The target was a Bacillota protein, the restriction system protein Mrr-like N-terminal domain-containing protein.

Target sequence (possibly a single domain): MKKMYFPSNGMLEEAVIKSLELLGGTATTKQINQKVIEVLELPDEVVQLEDESGLGTKLNYRLRWARTNLKSKGKIKNVSKGTWCLS

Starting nanobody binder, numbered sequentially along the chain: QLQLVESGGGLVQAGGSMRLSCAASGTISSADVGWHRQAPGKQRELVARIYKTVPDYDDSVKGRFTISRDNTKNTVYLQMNSLKVEDTAVYYCAAMLNPSEDYDDPDAYWGQGTQVTVSS

Computed backbone of the complex, before any changes:
Amino acid sequence: MKKMYFPSNGMLEEAVIKSLELLGGTATTKQINQKVIEVLELPDEVVQLEDESGLGTKLNYRLRWARTNLKSKGKIKNVSKGTWCLS
Amino acid sequence: QLQLVESGGGLVQAGGSMRLSCAASGTISSADVGWHRQAPGKQRELVARIYKTVPDYDDSVKGRFTISRDNTKNTVYLQMNSLKVEDTAVYYCAAMLNPSEDYDDPDAYWGQGTQVTVSS
């Protein structure tokens, strides 16, 4: 049986950037998270994994940290709360 | 403003152990706290995080690293065992004070980093 691997943090960061590009350079958190699923072609079982902390799905939790890293590096910024753009 | 200061880095031989500390200037007992690392020429990546009492680890460190918190000291620790040369990186602590929102990202506070160098 094939073991399902979760995307690396680097893959998630690259996917966030690509998603914003495909969404026209500005998008909401929800739009980015959905586009990342498409960009990485993630299967439903990966998307549906819950984070053990109760903070939501593991994917969305890891994407929060990916956006945080990208922002700290100046690659993306908030236009407003919950809305992101390429720097 | 919350300030985070990492400490405990240095030089260590492969197979050795090291404990990093992330001391906060204020209460972080309900914060989502992550340890991240940036190896030379690579992107910064989440290594381990802890929310309340629940840890999670990147697969590359699972079984070797342990994240923990001491709320009486406003400090989060990363115990690193069985260190490998590929663990060489600057290690950063980051905290999000209001982590309960699924689609909104709380502001994160970042430390300045501590160097860990693992020699063969």
């Amino acid at each position: 049986m094939k073991k399902m691997y979760f995307p690396s943090n680097g893959m998630l960061e690259e996917a966030v950037i690509k998603s914003l590009e495909l969404l026209g350079g500005t998008a909401t958190t929800k739009q980015i998270n959905q586009k990342v699923i498409e960009v990485l072609e993630l299967p439903d079982e990966v998307v549906q994994l819950e984070d053990e902390s109760g903070l939501g799905t593991k994917l969305n939790y890891r994407l929060r940290w990916a956006r945080t890293n990208l922002k700290s590096k100046g690659k993306i910024k908030n236009v407003s709360k919950g809305t992101w753009c390429l720097s | 403003q919350l300030q985070l200061v990492e400490s405990g880095g240095g030089l260590v031989q492969a197979g050795g152990s090291m404990r990093l500390s992330c001391a906060a200037s204020g209460t972080i007992s309900s914060a989502d706290v992550g340890w991240h690392r940036q190896a030379p020429g690579k992107q910064r990546e989440l290594v381990a995080r802890i929310y309340k009492t629940v840890p999670d680890y990147d697969d590359s460190v699972k079984g070797r690293f342990t994240i923990s918190r001491d709320n009486t000291k406003n400090t989060v620790y990363l115990q690193m065992n069985s260190l490998k040369v590929e663990d060489t990186a600057v290690y950063y602590c980051a905290a999000m004070l209001n982590p309960s929102e699924d689609y909104d990202d709380p502001d994160a506070y970042w430390g300045q980093g501590t160097q860990v160098t693992v020699s063969s």

All structures and binding outcomes here were predicted by computation, and none was measured.

The first candidate combined D104→P and D105→A in the binder's CDR3 loop. D104 rested against target K81, while D105 contacted target R64 and W84 and formed a salt bridge with R67. With both mutations applied, predicted binding went down. P104 still met K81, but A105 had no steady partner. Losing the salt bridge was a plausible cause, although the proline could also have contributed.

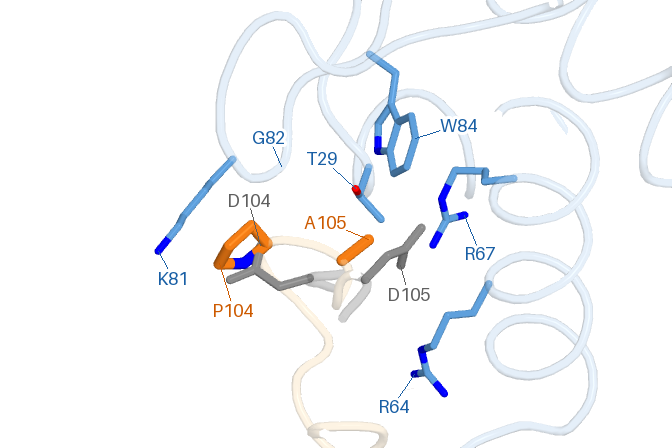
D104→P and D105→A, with old side chains in gray, new ones in orange, and target residues including R64, R67, K81 and W84 in blue. These views use one predicted model apiece and draw its polar contacts as dashes; a bond that most other predictions lack is treated as absent in the text.

D32→F changed a CDR1 aspartate that lay against target Y61 and W65 and hydrogen-bonded to both. Relative to the running best, still the starting design, it made the modelled interaction much weaker. The model gave no reliable placement, so new contacts could not be read. A bulky ring without hydrogen-bonding groups probably fitted this site poorly.

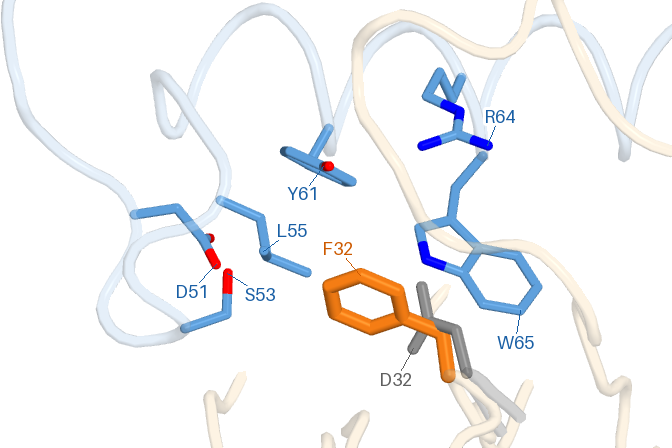
D32→F near target Y61, R64 and W65.

D58→N removed the charge from a CDR2 residue that only grazed target N9. The predicted effect was that binding got neither stronger nor weaker. Asparagine made the same marginal contact, suggesting that charge mattered little here, and binder E101 picked up a contact with target G56.

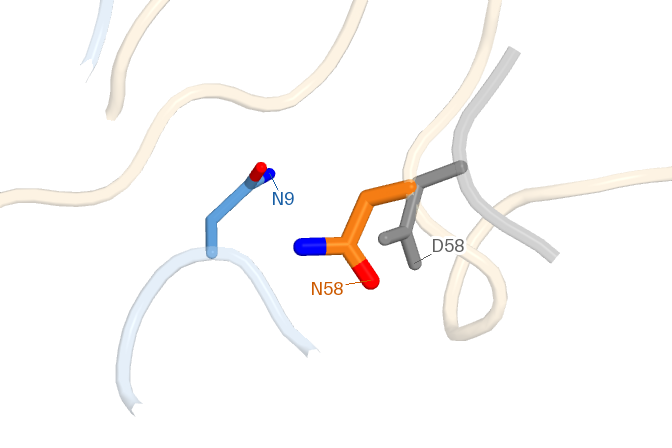
D58→N beside target N9.

D105→R reversed the charge of the binder residue that paired with target R67 and touched R64 and W84. In terms of predicted binding, this was a step backward from the running best. R105 merely brushed target N78 and K81. Binder P106 gained contact with W84, while D104 lost K81. A positive side chain probably suited this basic patch less well than an acid.

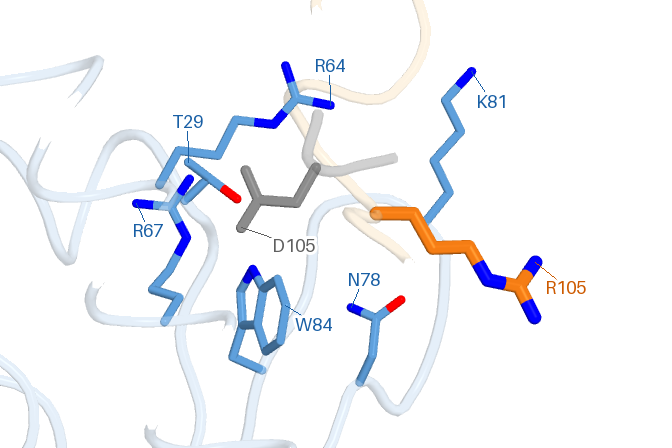
D105→R among target R64, R67, N78, K81 and W84.

M96→D replaced a CDR3 methionine nestled against target R64, W65 and T68. When it was applied, computed binding fell. D96 kept W65 and formed a salt bridge with R64, but binder D105 lost R64 and R67, and D104 lost K81. The new charge pair apparently could not make up for reduced nonpolar packing and a disturbed loop.

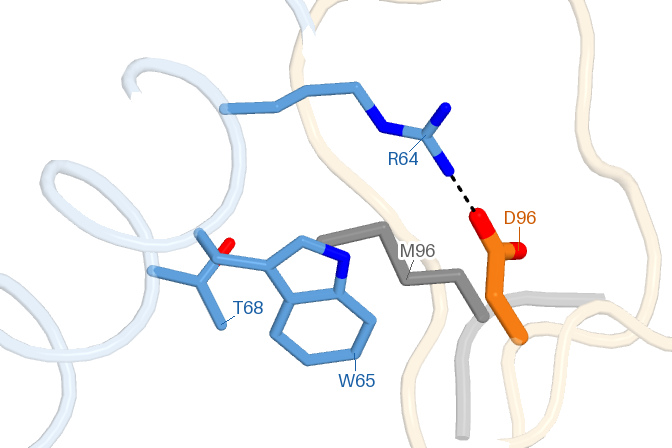
M96→D facing target R64, W65 and T68.

Y51→Q exchanged a CDR2 tyrosine that lay on target loop residues S53 and L55. Compared with the running best, the predicted interaction became weaker. Glutamine kept both contacts and added target Y61, but binder R49 lost its hydrogen bond to Y61, and P99 left L55. The ring may have helped to organize its neighbours.

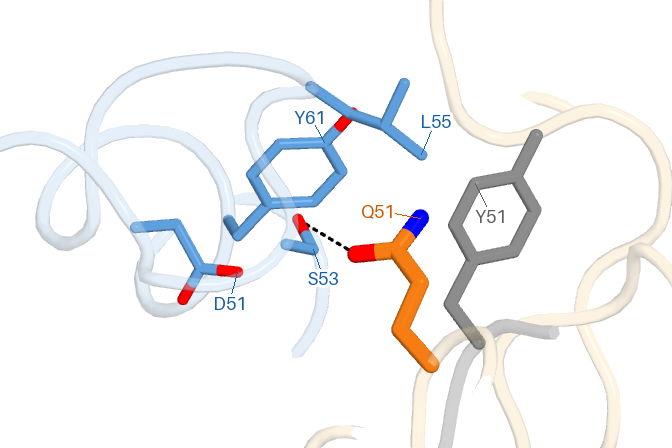
Y51→Q near target S53, L55 and Y61.

E101→R reversed a CDR3 charge that made only glancing contact with target R64. The expected effect was stronger binding, and this candidate became the running best, the first to displace the starting design. R101 formed a salt bridge with target E50, hydrogen-bonded to the G54 backbone and lay along L55 and G56. Its length and positive charge seemed well matched to this acidic loop.

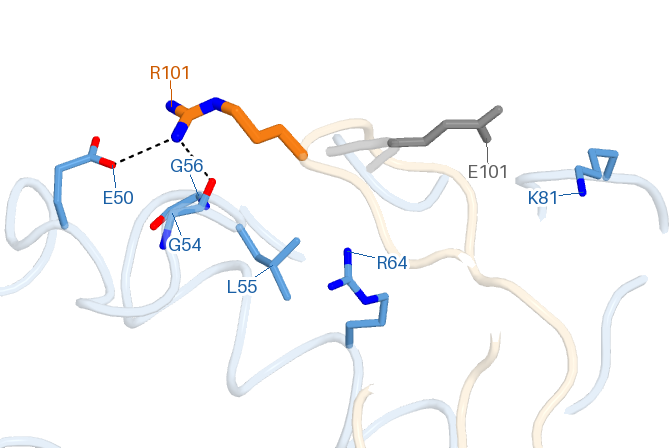
E101→R with target E50, G54, L55, G56 and R64.

D56→N neutralized a CDR2 aspartate that paired with target R62 but also sat near the negatively charged target D51. For predicted binding, it was neither a gain nor a loss, and it was not kept. N56 held no steady contact, so the lost attraction and the relieved repulsion may have cancelled.

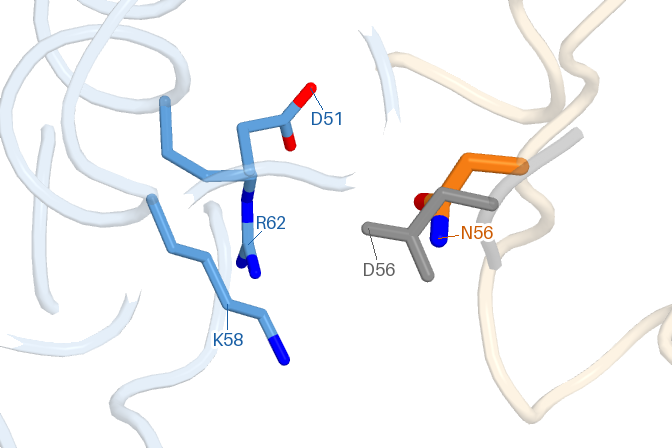
D56→N near target D51, K58 and R62.

D58→S shortened a binder residue that, in the running best, hydrogen-bonded to target N9. With serine in place, modelled binding stayed flat, and D58 was retained. S58 had no lasting partner, and binder M96 lost target T68. The hydrogen bond from position 58 appeared dispensable.

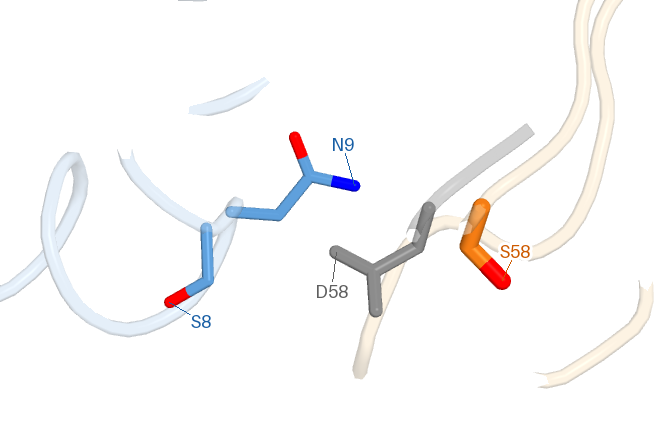
D58→S beside target S8 and N9.

M96→L and S100→T came together in CDR3. M96 touched target R64, W65 and T68, and the S100 backbone hydrogen-bonded to R64. Relative to the running best, the pair made the predicted interaction stronger, and both were carried forward with R101. L96 contacted R64 and W65, and T100 kept the backbone bond. No new contact explained the gain, and neither mutation could be credited alone.

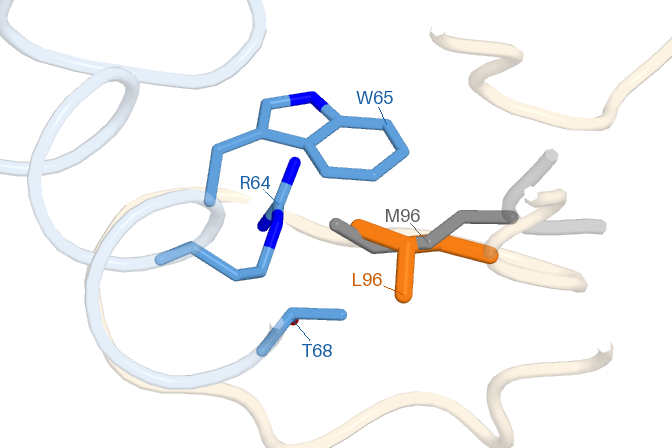
M96→L against target R64, W65 and T68.

The next candidate paired R49→F in CDR2 with A94→M in CDR3. R49 leaned on target Y61, close to the positive charge of R62, and A94 touched target W65. The predicted effect was much weaker binding. F49 reached Y61, R62 and W65, M94 stayed on W65, and binder D105 traded a hydrogen bond with target T29 for one with N78. These contacts did not explain so large a drop. Methionine might have crowded a space suited to alanine, but it was not tried alone.

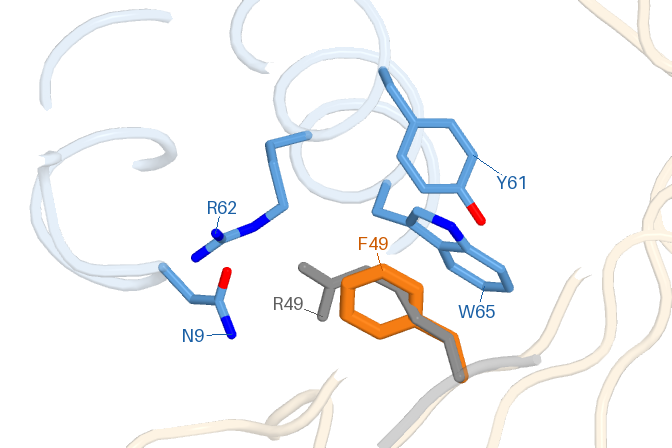
R49→F near target Y61, R62 and W65.

D104→E lengthened a binder acid that now only skimmed target R64 and R67. In terms of computed binding, it was level with the running best and was not adopted. E104 formed a salt bridge with target K81, and binder H36, L46 and D102 gained hydrogen bonds. However, D102 also lost its bonds to target L55, T57 and N60, which perhaps offset the gains.

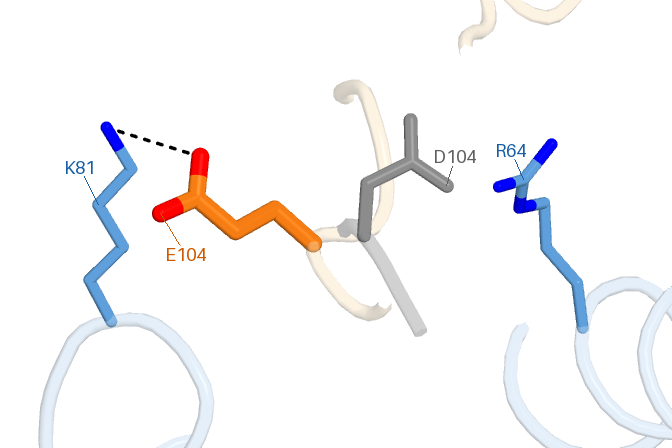
D104→E with target R64 and K81.

D32→A trimmed the binder aspartate that hydrogen-bonded to target Y61 and W65 and, in the running best, also paired with R64. With this mutation, predicted binding went down. Alanine scarcely reached the two rings, and binder A94 lost contact with W65. Since small and large nonpolar replacements both fared worse, the carboxylate's polar contacts probably mattered.

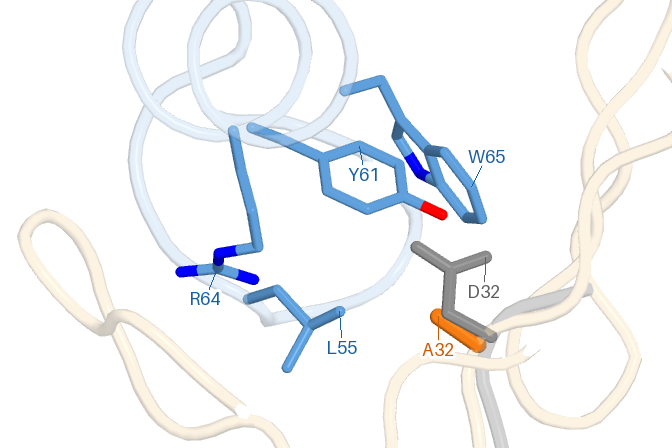
D32→A facing target Y61, R64 and W65.

D32→M was then combined with D104→E, changing both the binder's partner for target Y61, R64 and W65 and the acid lying loosely by R64 and R67. Against the running best, the modelled interaction was far weaker. M32 kept only packing against W65. E104 again paired with target K81, and binder D102 again lost its bonds to L55, T57 and N60. Because D104→E alone had been neutral, the loss of D32 was the likelier cause.

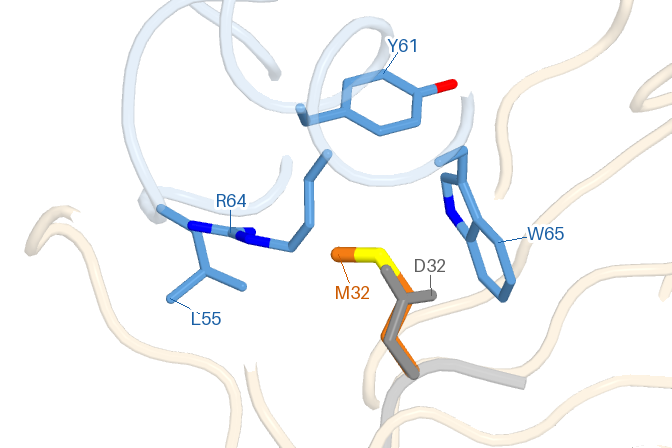
D32→M near target Y61, R64 and W65.

Another candidate joined D32→A with D105→Y. D32 engaged target Y61, R64 and W65, while D105 now hydrogen-bonded to target T29 and rested on W84. Binding was expected to become much weaker. A32 hardly met the rings, Y105 lay against target K81, and binder Q43, T100 and D102 lost hydrogen bonds. The drop exceeded that for D32→A alone, suggesting an added cost from replacing D105.

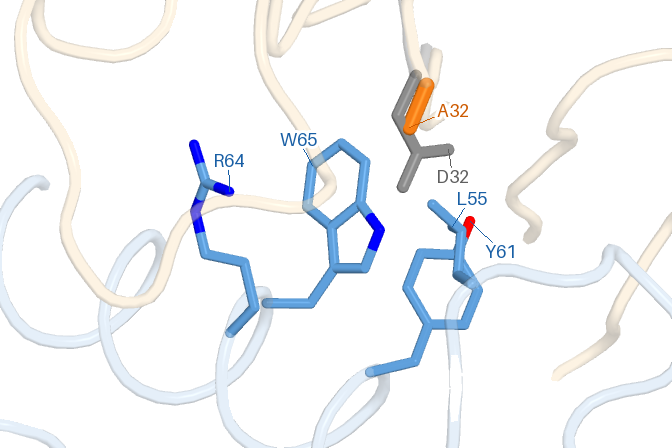
D32→A, from the candidate also carrying D105→Y, near target Y61, R64 and W65.

R49→W replaced the binder arginine that touched target Y61 and sat near the like charge of R62. In terms of predicted binding, it was an improvement over the running best, and it was kept. W49 spread across Y61, R62 and W65, and the binder's L46 backbone gained a hydrogen bond to target N9. Binder D56 lost its salt bridge with R62, and D102 its backbone bond with target L55. Broader packing without charge repulsion probably outweighed these losses. Phenylalanine had reached the same residues, so its poor result may have reflected the accompanying A94→M or a difference between the rings.

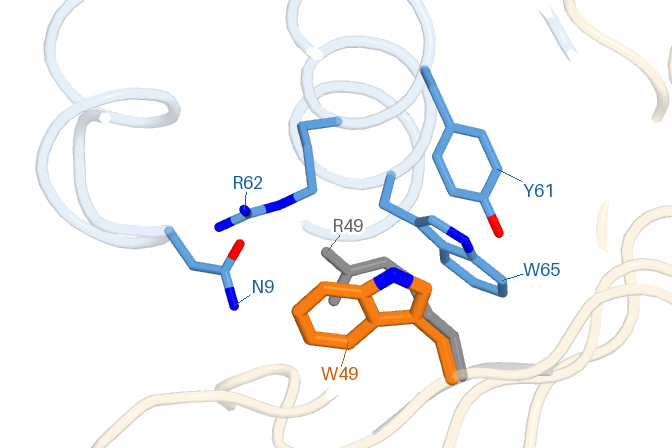
R49→W with target N9, Y61, R62 and W65.

The best design overall carried R49→W, M96→L, S100→T and E101→R. It was predicted to bind far better than the starting design, with a confidently modelled interface.

Final sequence: QLQLVESGGGLVQAGGSMRLSCAASGTISSADVGWHRQAPGKQRELVAWIYKTVPDYDDSVKGRFTISRDNTKNTVYLQMNSLKVEDTAVYYCAALLNPTRDYDDPDAYWGQGTQVTVSS

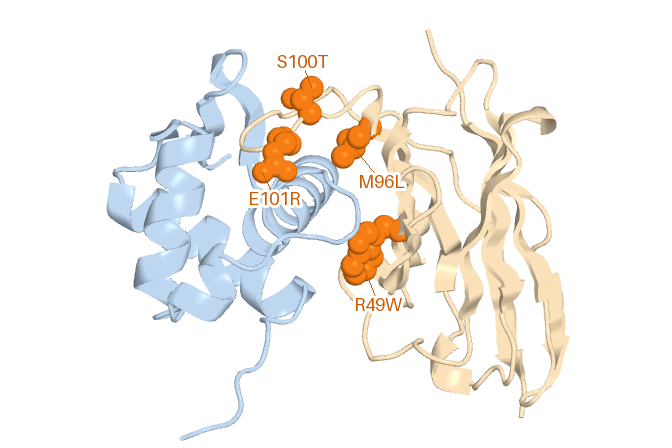
The whole final complex, with the target in pale blue, the binder in pale orange and the side chains that differ from the start as orange spheres.

Taken together, the predictions favored a binder that surrounded the target's helical residues Y61, R64 and W65 with both polar and nonpolar groups. Binder position 32 called for aspartate to hydrogen-bond to the rings, 49 did best with tryptophan, and 96 preferred a hydrophobic residue to an acid, with leucine doing best in combination with T100. Along the target loop from E50 to G56, the predictions favored tyrosine at binder position 51 and arginine at 101. Near target R67 and W84, they favored aspartate at 105.

The mild changes tried at binder positions 56, 58 and 104 made little predicted difference, even when they made or broke a salt bridge. The predictions disfavored nonpolar residues at 32, aspartate at 96, glutamine at 51, every candidate that replaced D105, and the pairing of F49 with M94.